# Reshaping a nanobody against an HxlR-type helix-turn-helix protein

The surface that this nanobody covered in the models was made mostly of helices, with a short loop and a little strand alongside, and it mixed nonpolar side chains with polar and charged ones. It belonged to an HTH hxlR-type domain-containing protein from Lactobacillaceae. Every structure and change in binding described here was computed, and none was measured.

Target sequence: MKKKRKGGTTMAFEPVDCWIDAGLDSLLGKWKIPVLIQLRATPVLRFSDLQRALPDVTKKMLTQTLRELAADDLVQRTVYPTVPPKVEYRLTAHGQELIPTLDALHAWGIQHRAHLQASGQRGAGAE

Starting nanobody (VHH): EVQLVESGGGLVQAGGSLRLSCVASGITVSGRLMAWYRQPPGNERDWVATITSDLTFYADSVKGRFTVSRDNAKNTLYLQMNSLEPEDTATYYCWDYGLNIWGQGTLVTVSS

Predicted starting complex, target first:
Amino acid sequence: MKKKRKGGTTMAFEPVDCWIDAGLDSLLGKWKIPVLIQLRATPVLRFSDLQRALPDVTKKMLTQTLRELAADDLVQRTVYPTVPPKVEYRLTAHGQELIPTLDALHAWGIQHRAHLQASGQRGAGAE
Amino acid sequence: EVQLVESGGGLVQAGGSLRLSCVASGITVSGRLMAWYRQPPGNERDWVATITSDLTFYADSVKGRFTVSRDNAKNTLYLQMNSLEPEDTATYYCWDYGLNIWGQGTLVTVSS
């Protein structure tokens, strides 16, 4: 009986739905995806480069975003002992593995925007 | 169909200059996040330079020598390469982030 709702054989949507949620937790936040996109496009950036590329981000928000991305092993921070010290950010190997997923979402986003414009949905305000 | 076509490669002596062009069709280059990469013989593709609407970024190995720019009227992305070194020998590719498309490449050979 639990068969159709619950049960060992059911493919009920309880098991591991959190795996999508776990992936989203690493990407949720106003600035996480924008930072990842910048590092996708420019393999090595300094903090000031990211600020310039993302003009609406505050220093506090960018610092927090980079810290969170590093905690999830998506971005690495490297300090070079030059004078003055050089600090660089880049995607980790694990962060590189995320890129095809972001690329696929981006491709769908292009199609989605075109669909909305063609159907008249949000066409006037989608820009 | 969207295409990127690179040109302007060739043989040049060390210390010389070349300007590469990447002509786009099917999209407008204005404001797009685009980049130049290069693949030296027998090696993996390396990042060279990126352009956004307002900013340019360069690999350390080319800073001060290479300049990326675009001409919206000609729908073309440029890479001006000055003070070329034998280590700059590679096939150069134009890339568009938004569509994740590449050109076919143009070969640059720098002789000593």
């Amino acid at each position: 009986m639990k068969k159709k709702r619950k049960g060992g054989t059911t493919m009920a949507f309880e098991p591991v739905d959190c795996w999508i949620d776990a992936g989203l937790d690493s990407l949720l936040g106003k600035w996480k995806i924008p930072v990842l996109i910048q590092l996708r496009a420019t393999p090595v950036l300094r903090f000031s480069d990211l600020q310039r590329a993302l003009p609406d981000v505050t220093k506090k928000m960018l610092t927090q975003t980079l810290r969170e991305l590093a905690a999830d092993d998506l971005v690495q921070r490297t300090v070079y002992p030059t004078v003055p010290p050089k600090v660089e950010y880049r995607l980790t190997a694990h962060g590189q593995e995320l890129i095809p997923t972001l690329d696929a979402l981006h491709a769908w986003g292009i199609q989605h925007r075109a669909h909305l414009q063609a159907s008249g949905q949000r066409g006037a305000g989608a820009e | 169909e969207v295409q990127l076509v690179e040109s302007g490669g060739g043989l040049v002596q060390a210390g010389g200059s070349l300007r590469l062009s990447c002509v786009a069709s099917g999209i407008t280059v204005s404001g797009r996040l685009m980049a130049w990469y290069r693949q030296p013989p027998g090696n993996e593709r390396d990042w060279v330079a990126t352009i956004t609407s307002d900013l340019t970024f360069y690999a350390d190995s080319v800073k001060g020598r290479f300049t990326v720019s675009r001409d919206n009227a000609k729908n073309t992305l440029y890479l001006q390469m000055n003070s070329l070194e034998p280590e700059d020998t590679a096939t150069y590719y134009c890339w568009d982030y938004g569509l994740n498309i590449w050109g076919q490449g143009t070969l640059v050979t720098v002789s000593s």

Residues were numbered sequentially along each chain, not by an antibody scheme. Each step made one or more replacements in the template, meaning the best design up to that point.

## 1. T50G

T50G, in the nanobody's CDR2 loop, was predicted to diminish binding. Neither the starting design nor the variant could be placed reliably on the target, so no contact explained the result. In general, glycine removes a side chain and loosens the backbone. The starting design remained the template.

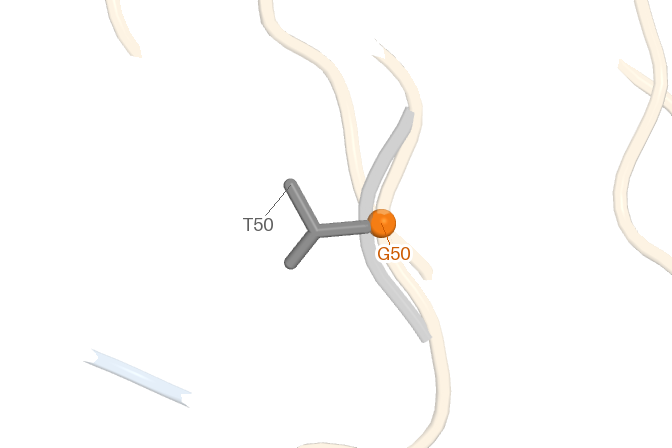
T50G, with the old binder laid onto the new pose, the old side chain gray and the new residue orange; target residues, blue in close-ups, were too distant to draw. Each close-up shows one of several predicted models, with close polar atoms joined by dashes; only those that persist from model to model count as bonds in the text.

## 2. T50I/Y97F

The T50I/Y97F variant was expected to be a weaker binder than the template and was set aside. Both replacements, in CDR2 and CDR3 respectively, removed a hydroxyl and left a more hydrophobic side chain. The binding mode was still uncertain, and the loss could not be assigned to either one.

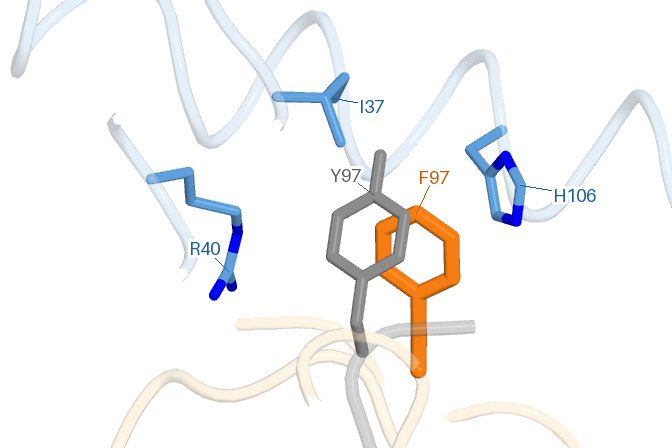
Y97F with target residues Ile37, Arg40 and His106.

## 3. F57N/Y97R

Combining F57N in CDR2 with Y97R in CDR3 was predicted to be damaging. Aromatic rings gave way to a small amide and a long, positively charged side chain. Without a trustworthy pose, the cause stayed unknown, and the template did not change.

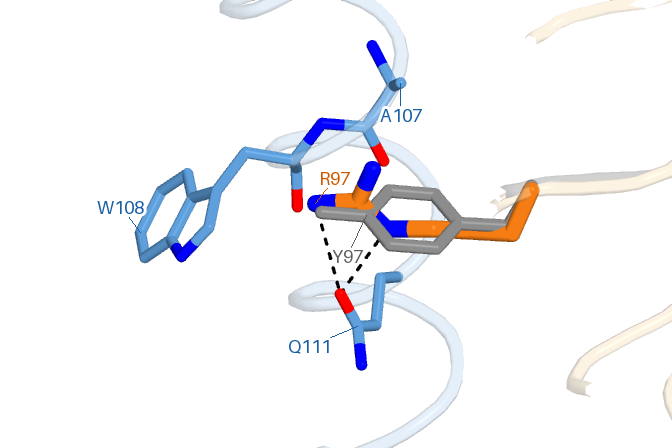
Y97R, with the old binder laid onto the new pose, beside target residues Ala107, Trp108 and Gln111.

## 4. Y97F/G98N

The neighboring CDR3 replacements Y97F/G98N were predicted to boost binding. The nanobody now took up a pose clear enough to interpret. Its Phe97 rested against the target's Ile37 and His106, while its Asn98 hydrogen-bonded to His106 through both backbone and side chain.

A nonpolar ring beside a polar amide plausibly suited this patch, since histidine can both pack against a ring and form hydrogen bonds. Replacing glycine may also have steadied the loop. Neither replacement could be credited alone, and both passed into the new template.

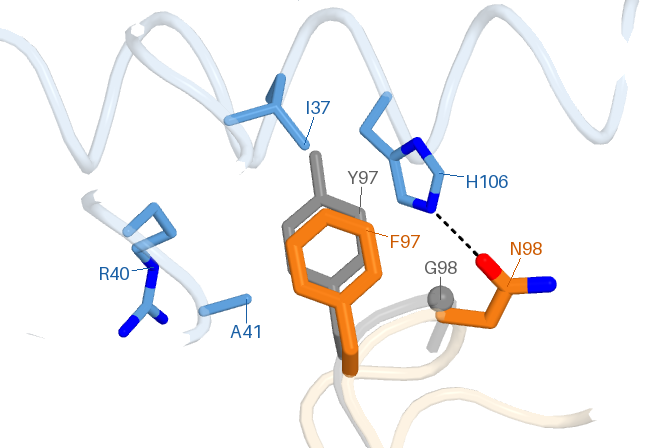
Y97F/G98N with target residues Ile37, Arg40, Ala41 and His106.

## 5. T50N/F57N

With T50N/F57N, the nanobody was expected to be a weaker binder. Its Asn50 preserved the hydrogen bonds that Thr50 had made to the target's Thr42 and the backbone of Ala41. The binder's Phe57, however, had lain across the target's Thr42, Leu45 and Asp49, whereas Asn57 reached only Thr42. Nearby, the binder's Leu55 lost its contact with the target's Arg52 and Ala53.

Thinner packing along CDR2 was a likely cause, although the replacements were not separated. Neither was kept.

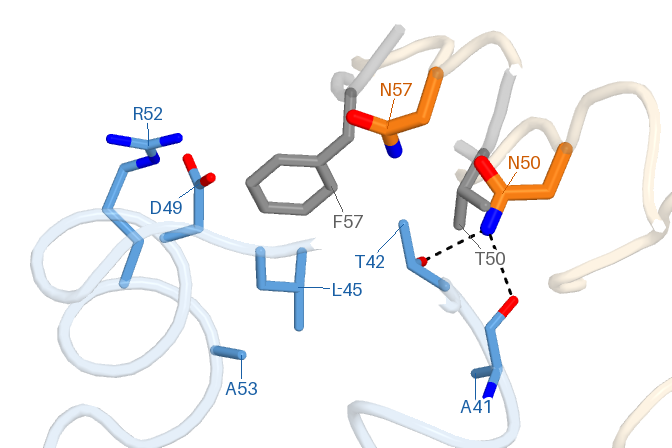
T50N/F57N with target residues Ala41, Thr42, Leu45, Asp49, Arg52 and Ala53.

## 6. F97S

F97S was predicted to diminish binding. Serine only grazed the target's Ile37 and His106, where the phenyl ring had packed, and was probably too small to fill that space.

Elsewhere, the binder's Thr50 and Leu99 gained packing against the target's Ala41 and Ile110, respectively. Its Leu55 left the target's Ala53, and its Asp60 moved away from the target's similarly charged Glu88. These shifts evidently did not make up for the ring, and Phe97 stayed.

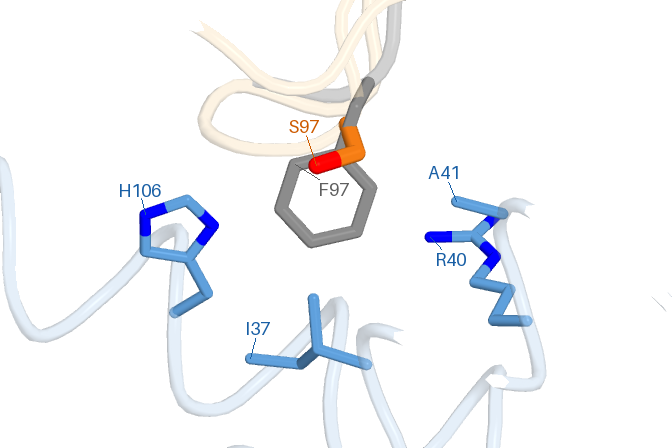
F97S with target residues Ile37, Arg40, Ala41 and His106.

## 7. L33Y

In CDR1, L33Y was predicted to be advantageous. Leucine had packed against the target's Ala41, and tyrosine kept that contact while adding a hydrogen bond to the target's Gln38. The binder's Phe97 also gained contact with the target's Arg40.

Tyrosine seemed to fit both features of this helix: its ring could cover the small alanine, and it was long and polar enough to engage the glutamine. Tyr33 joined the template.

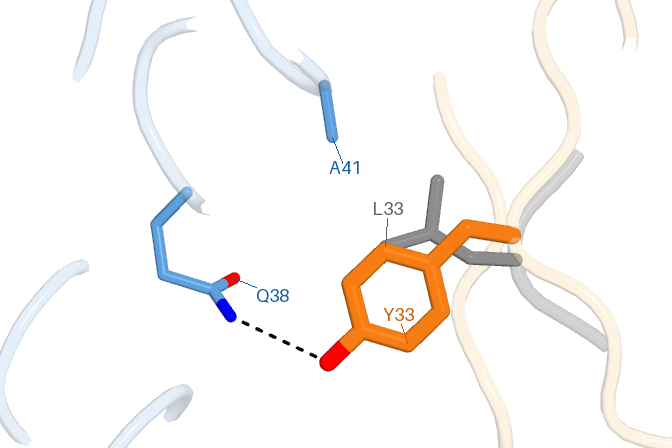
L33Y with target residues Gln38 and Ala41.

## 8. L55D/N98D

L55D/N98D gave a design that was expected to be a stronger binder. In CDR2, Leu55 had leaned on the target's Arg52 and Ala53, whereas Asp55 formed a salt bridge with Arg52. In CDR3, Asp98 lost the backbone hydrogen bond to the target's His106, but still hydrogen-bonded to that residue and now packed against the target's Ile110.

Pairing an arginine with a carboxylate offered a reasonable explanation, but the gain could have come from either position or both. Both aspartates were carried forward.

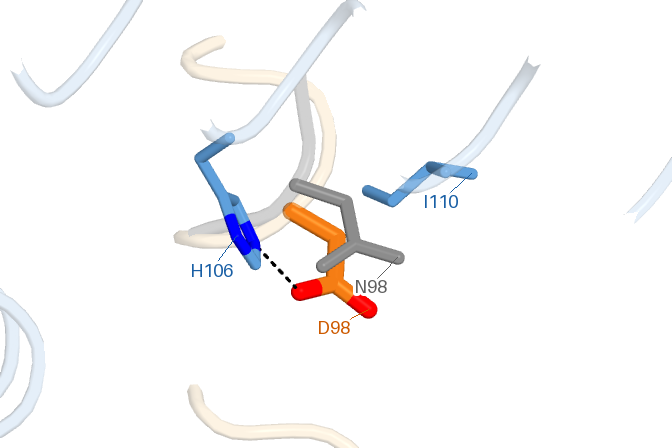
N98D with target residues His106 and Ile110.

## 9. D98R

The charge reversal D98R was predicted to diminish binding sharply. The hydrogen bond to the target's His106 and the packing against Ile110 disappeared. The new arginine formed a salt bridge with the target's Glu127 but also sat near its positively charged Arg113, and the binder's Trp47 lost contact with the target's Val44.

A salt bridge to the very end of the target chain, which may be mobile, was apparently poor compensation for lost contacts and likely repulsion. The template kept Asp98.

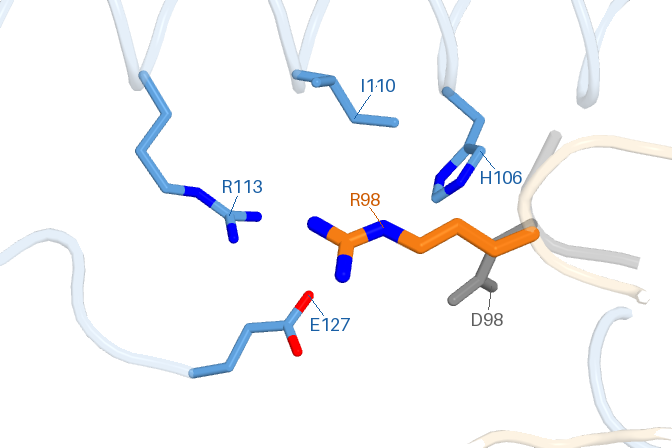
D98R with target residues His106, Ile110, Arg113 and Glu127.

## 10. F57M

The F57M variant was expected to be a much weaker binder. Methionine still touched the target's Thr42 and Leu45 but no longer reached Asp49. That modest difference did not fully explain so large a drop. Perhaps a flat, rigid ring covered this surface in a way that a flexible chain could not, which would also fit Asn57 in step 5. Phe57 was retained.

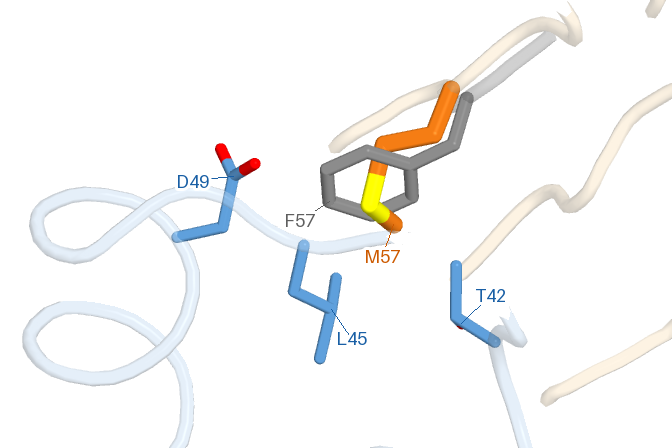
F57M with target residues Thr42, Leu45 and Asp49.

## 11. T50S

T50S was predicted to be severely damaging. In the template, Thr50 hydrogen-bonded to the backbone of the target's Ala41 and packed against Thr42, but the variant could not be positioned with confidence.

Serine keeps threonine's hydroxyl and lacks only its methyl group. That methyl may have supplied packing while holding the hydroxyl in a useful orientation, a combination that glycine, isoleucine and asparagine also lack. Thr50 stayed.

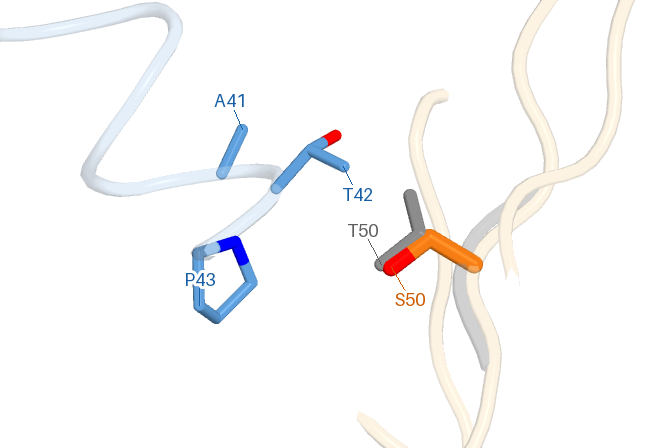
T50S, laid onto the earlier design's pose, with target residues Ala41, Thr42 and Pro43.

## 12. Y33D

Y33D was predicted to diminish binding greatly and was discarded. The binder's Tyr33 had hydrogen-bonded to the target's Gln38 and packed against both Gln38 and Ala41. No dependable pose remained with aspartate. A short, charged side chain probably could not cover the alanine as leucine and tyrosine had, and it would be costly to bury.

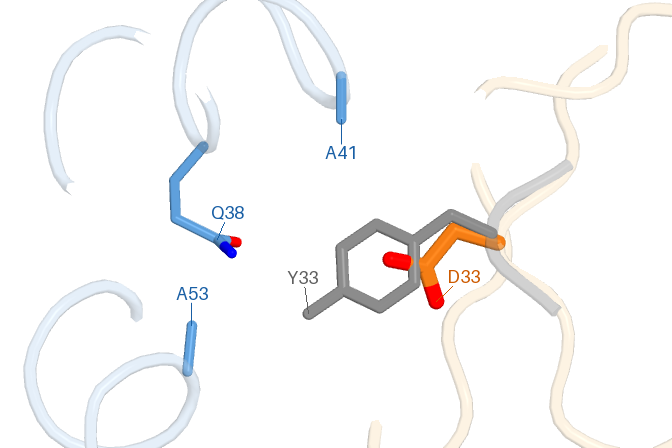
Y33D, laid onto the earlier design's pose, with target residues Gln38, Ala41 and Ala53.

## 13. Y33F/F57Y

A nanobody carrying Y33F/F57Y was expected to be a far weaker binder. Its placement became uncertain, leaving only the template's contacts as a guide. Phe33 lacked the hydroxyl for bonding to the target's Gln38, while Tyr57 added one to a ring that had sat against the target's Thr42, Leu45 and Asp49. Either change might have been responsible, and neither was adopted.

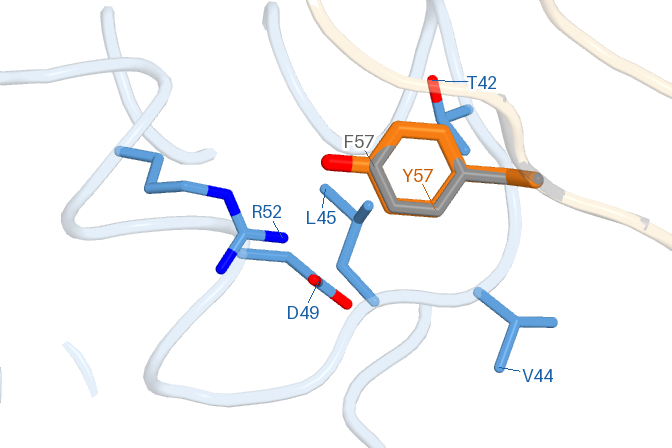
F57Y, laid onto the earlier design's pose, with target residues Thr42, Val44, Leu45, Asp49 and Arg52.

## 14. Y33F/F97W

The pair Y33F/F97W was predicted to be highly damaging, and the template stood. The variant had no well-defined binding mode. The binder's Phe97 had nestled among the target's Ile37, Arg40, Ala41 and His106, where tryptophan may have been too bulky. Because position 33 lost its hydroxyl at the same time, that remained a conjecture.

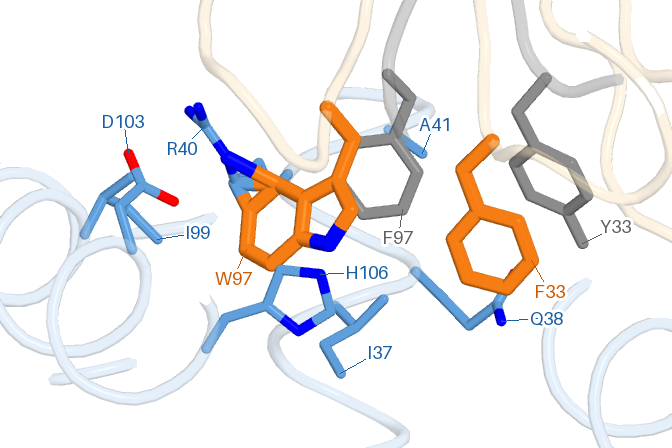
Y33F/F97W with target residues including Ile37, Gln38, Arg40, Ala41 and His106.

## 15. F97L/N100D

Together, the CDR3 replacements F97L/N100D were predicted to diminish binding steeply. No reliable pose emerged. Leucine offered less surface than the phenyl ring it replaced. The binder's Asn100 had hydrogen-bonded to the target's Asp103, so an aspartate there would have traded a hydrogen-bond donor for a repelling charge. These possible effects could not be disentangled, and both replacements were dropped.

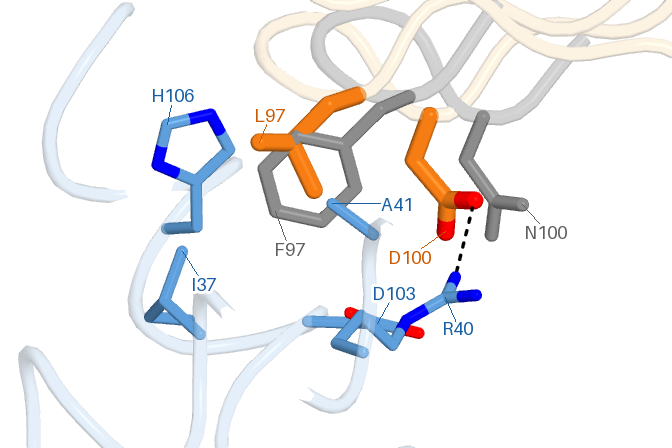
F97L/N100D with target residues Ile37, Arg40, Ala41, Asp103 and His106.

## 16. Y33F/N100D

With Y33F/N100D, the design was expected to be a much weaker binder than the template, which was kept. The variant could not be placed with any certainty. Both replacements roughly preserved shape but removed groups suited to hydrogen bonding with the target's Gln38 and Asp103. This suggested that at least one of those bonds mattered, although neither replacement was ever tried alone.

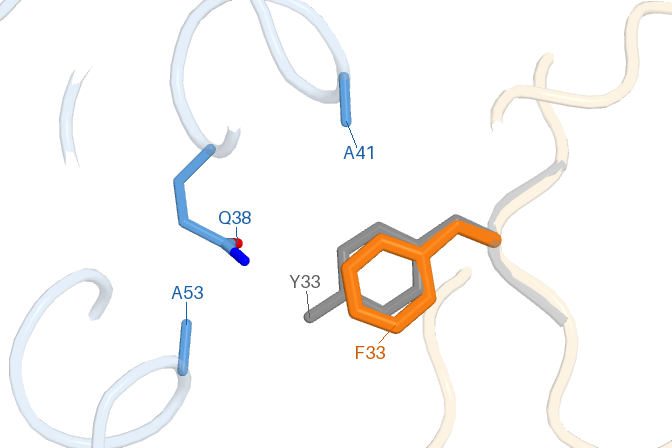
Y33F, laid onto the earlier design's pose, with target residues Gln38, Ala41 and Ala53.

## The final design

The best design was the template from step 8, which differed from the start by L33Y/L55D/Y97F/G98D. It was expected to be a far stronger binder than the starting nanobody, although its modelled interface carried only moderate confidence.

Final sequence: EVQLVESGGGLVQAGGSLRLSCVASGITVSGRYMAWYRQPPGNERDWVATITSDDTFYADSVKGRFTVSRDNAKNTLYLQMNSLEPEDTATYYCWDFDLNIWGQGTLVTVSS

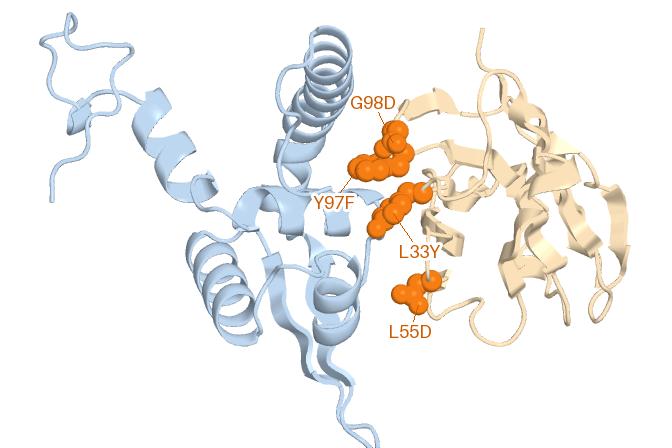
The whole final complex, with the target pale blue, the binder pale orange and the side chains that differ from the start as orange spheres.

## What this target wants from a binder

The predictions favored aromatic side chains around the target's helix and loop from Ile37 to Leu45. On the binder, this meant tyrosine at 33 for the target's Gln38 and Ala41, phenylalanine at 57 for Thr42, Leu45 and Asp49, and phenylalanine at 97 for the patch between Ile37 and His106. Threonine was preferred at 50, where it bonded to the target's backbone. The binder's Trp47 and Trp95 added packing but were never varied.

Around that core, the favored design supplied matching polar groups: Asp55 for the target's Arg52, Asp98 for its His106 and Asn100 for its Asp103. The binder's framework Asp60 paired with the target's Lys86, though like charges lay close by and this region went untested.

The predictions argued most directly against glycine or serine at binder position 50, aspartate at 33, methionine at 57, serine at 97 and arginine at 98. Y33F, N100D and the other ring swaps at 57 and 97 were disfavored in combination, with their separate effects unknown. Overall, the models favored closely fitting rings flanked by well-placed polar groups, and even chemically similar substitutes could cost a great deal of predicted binding.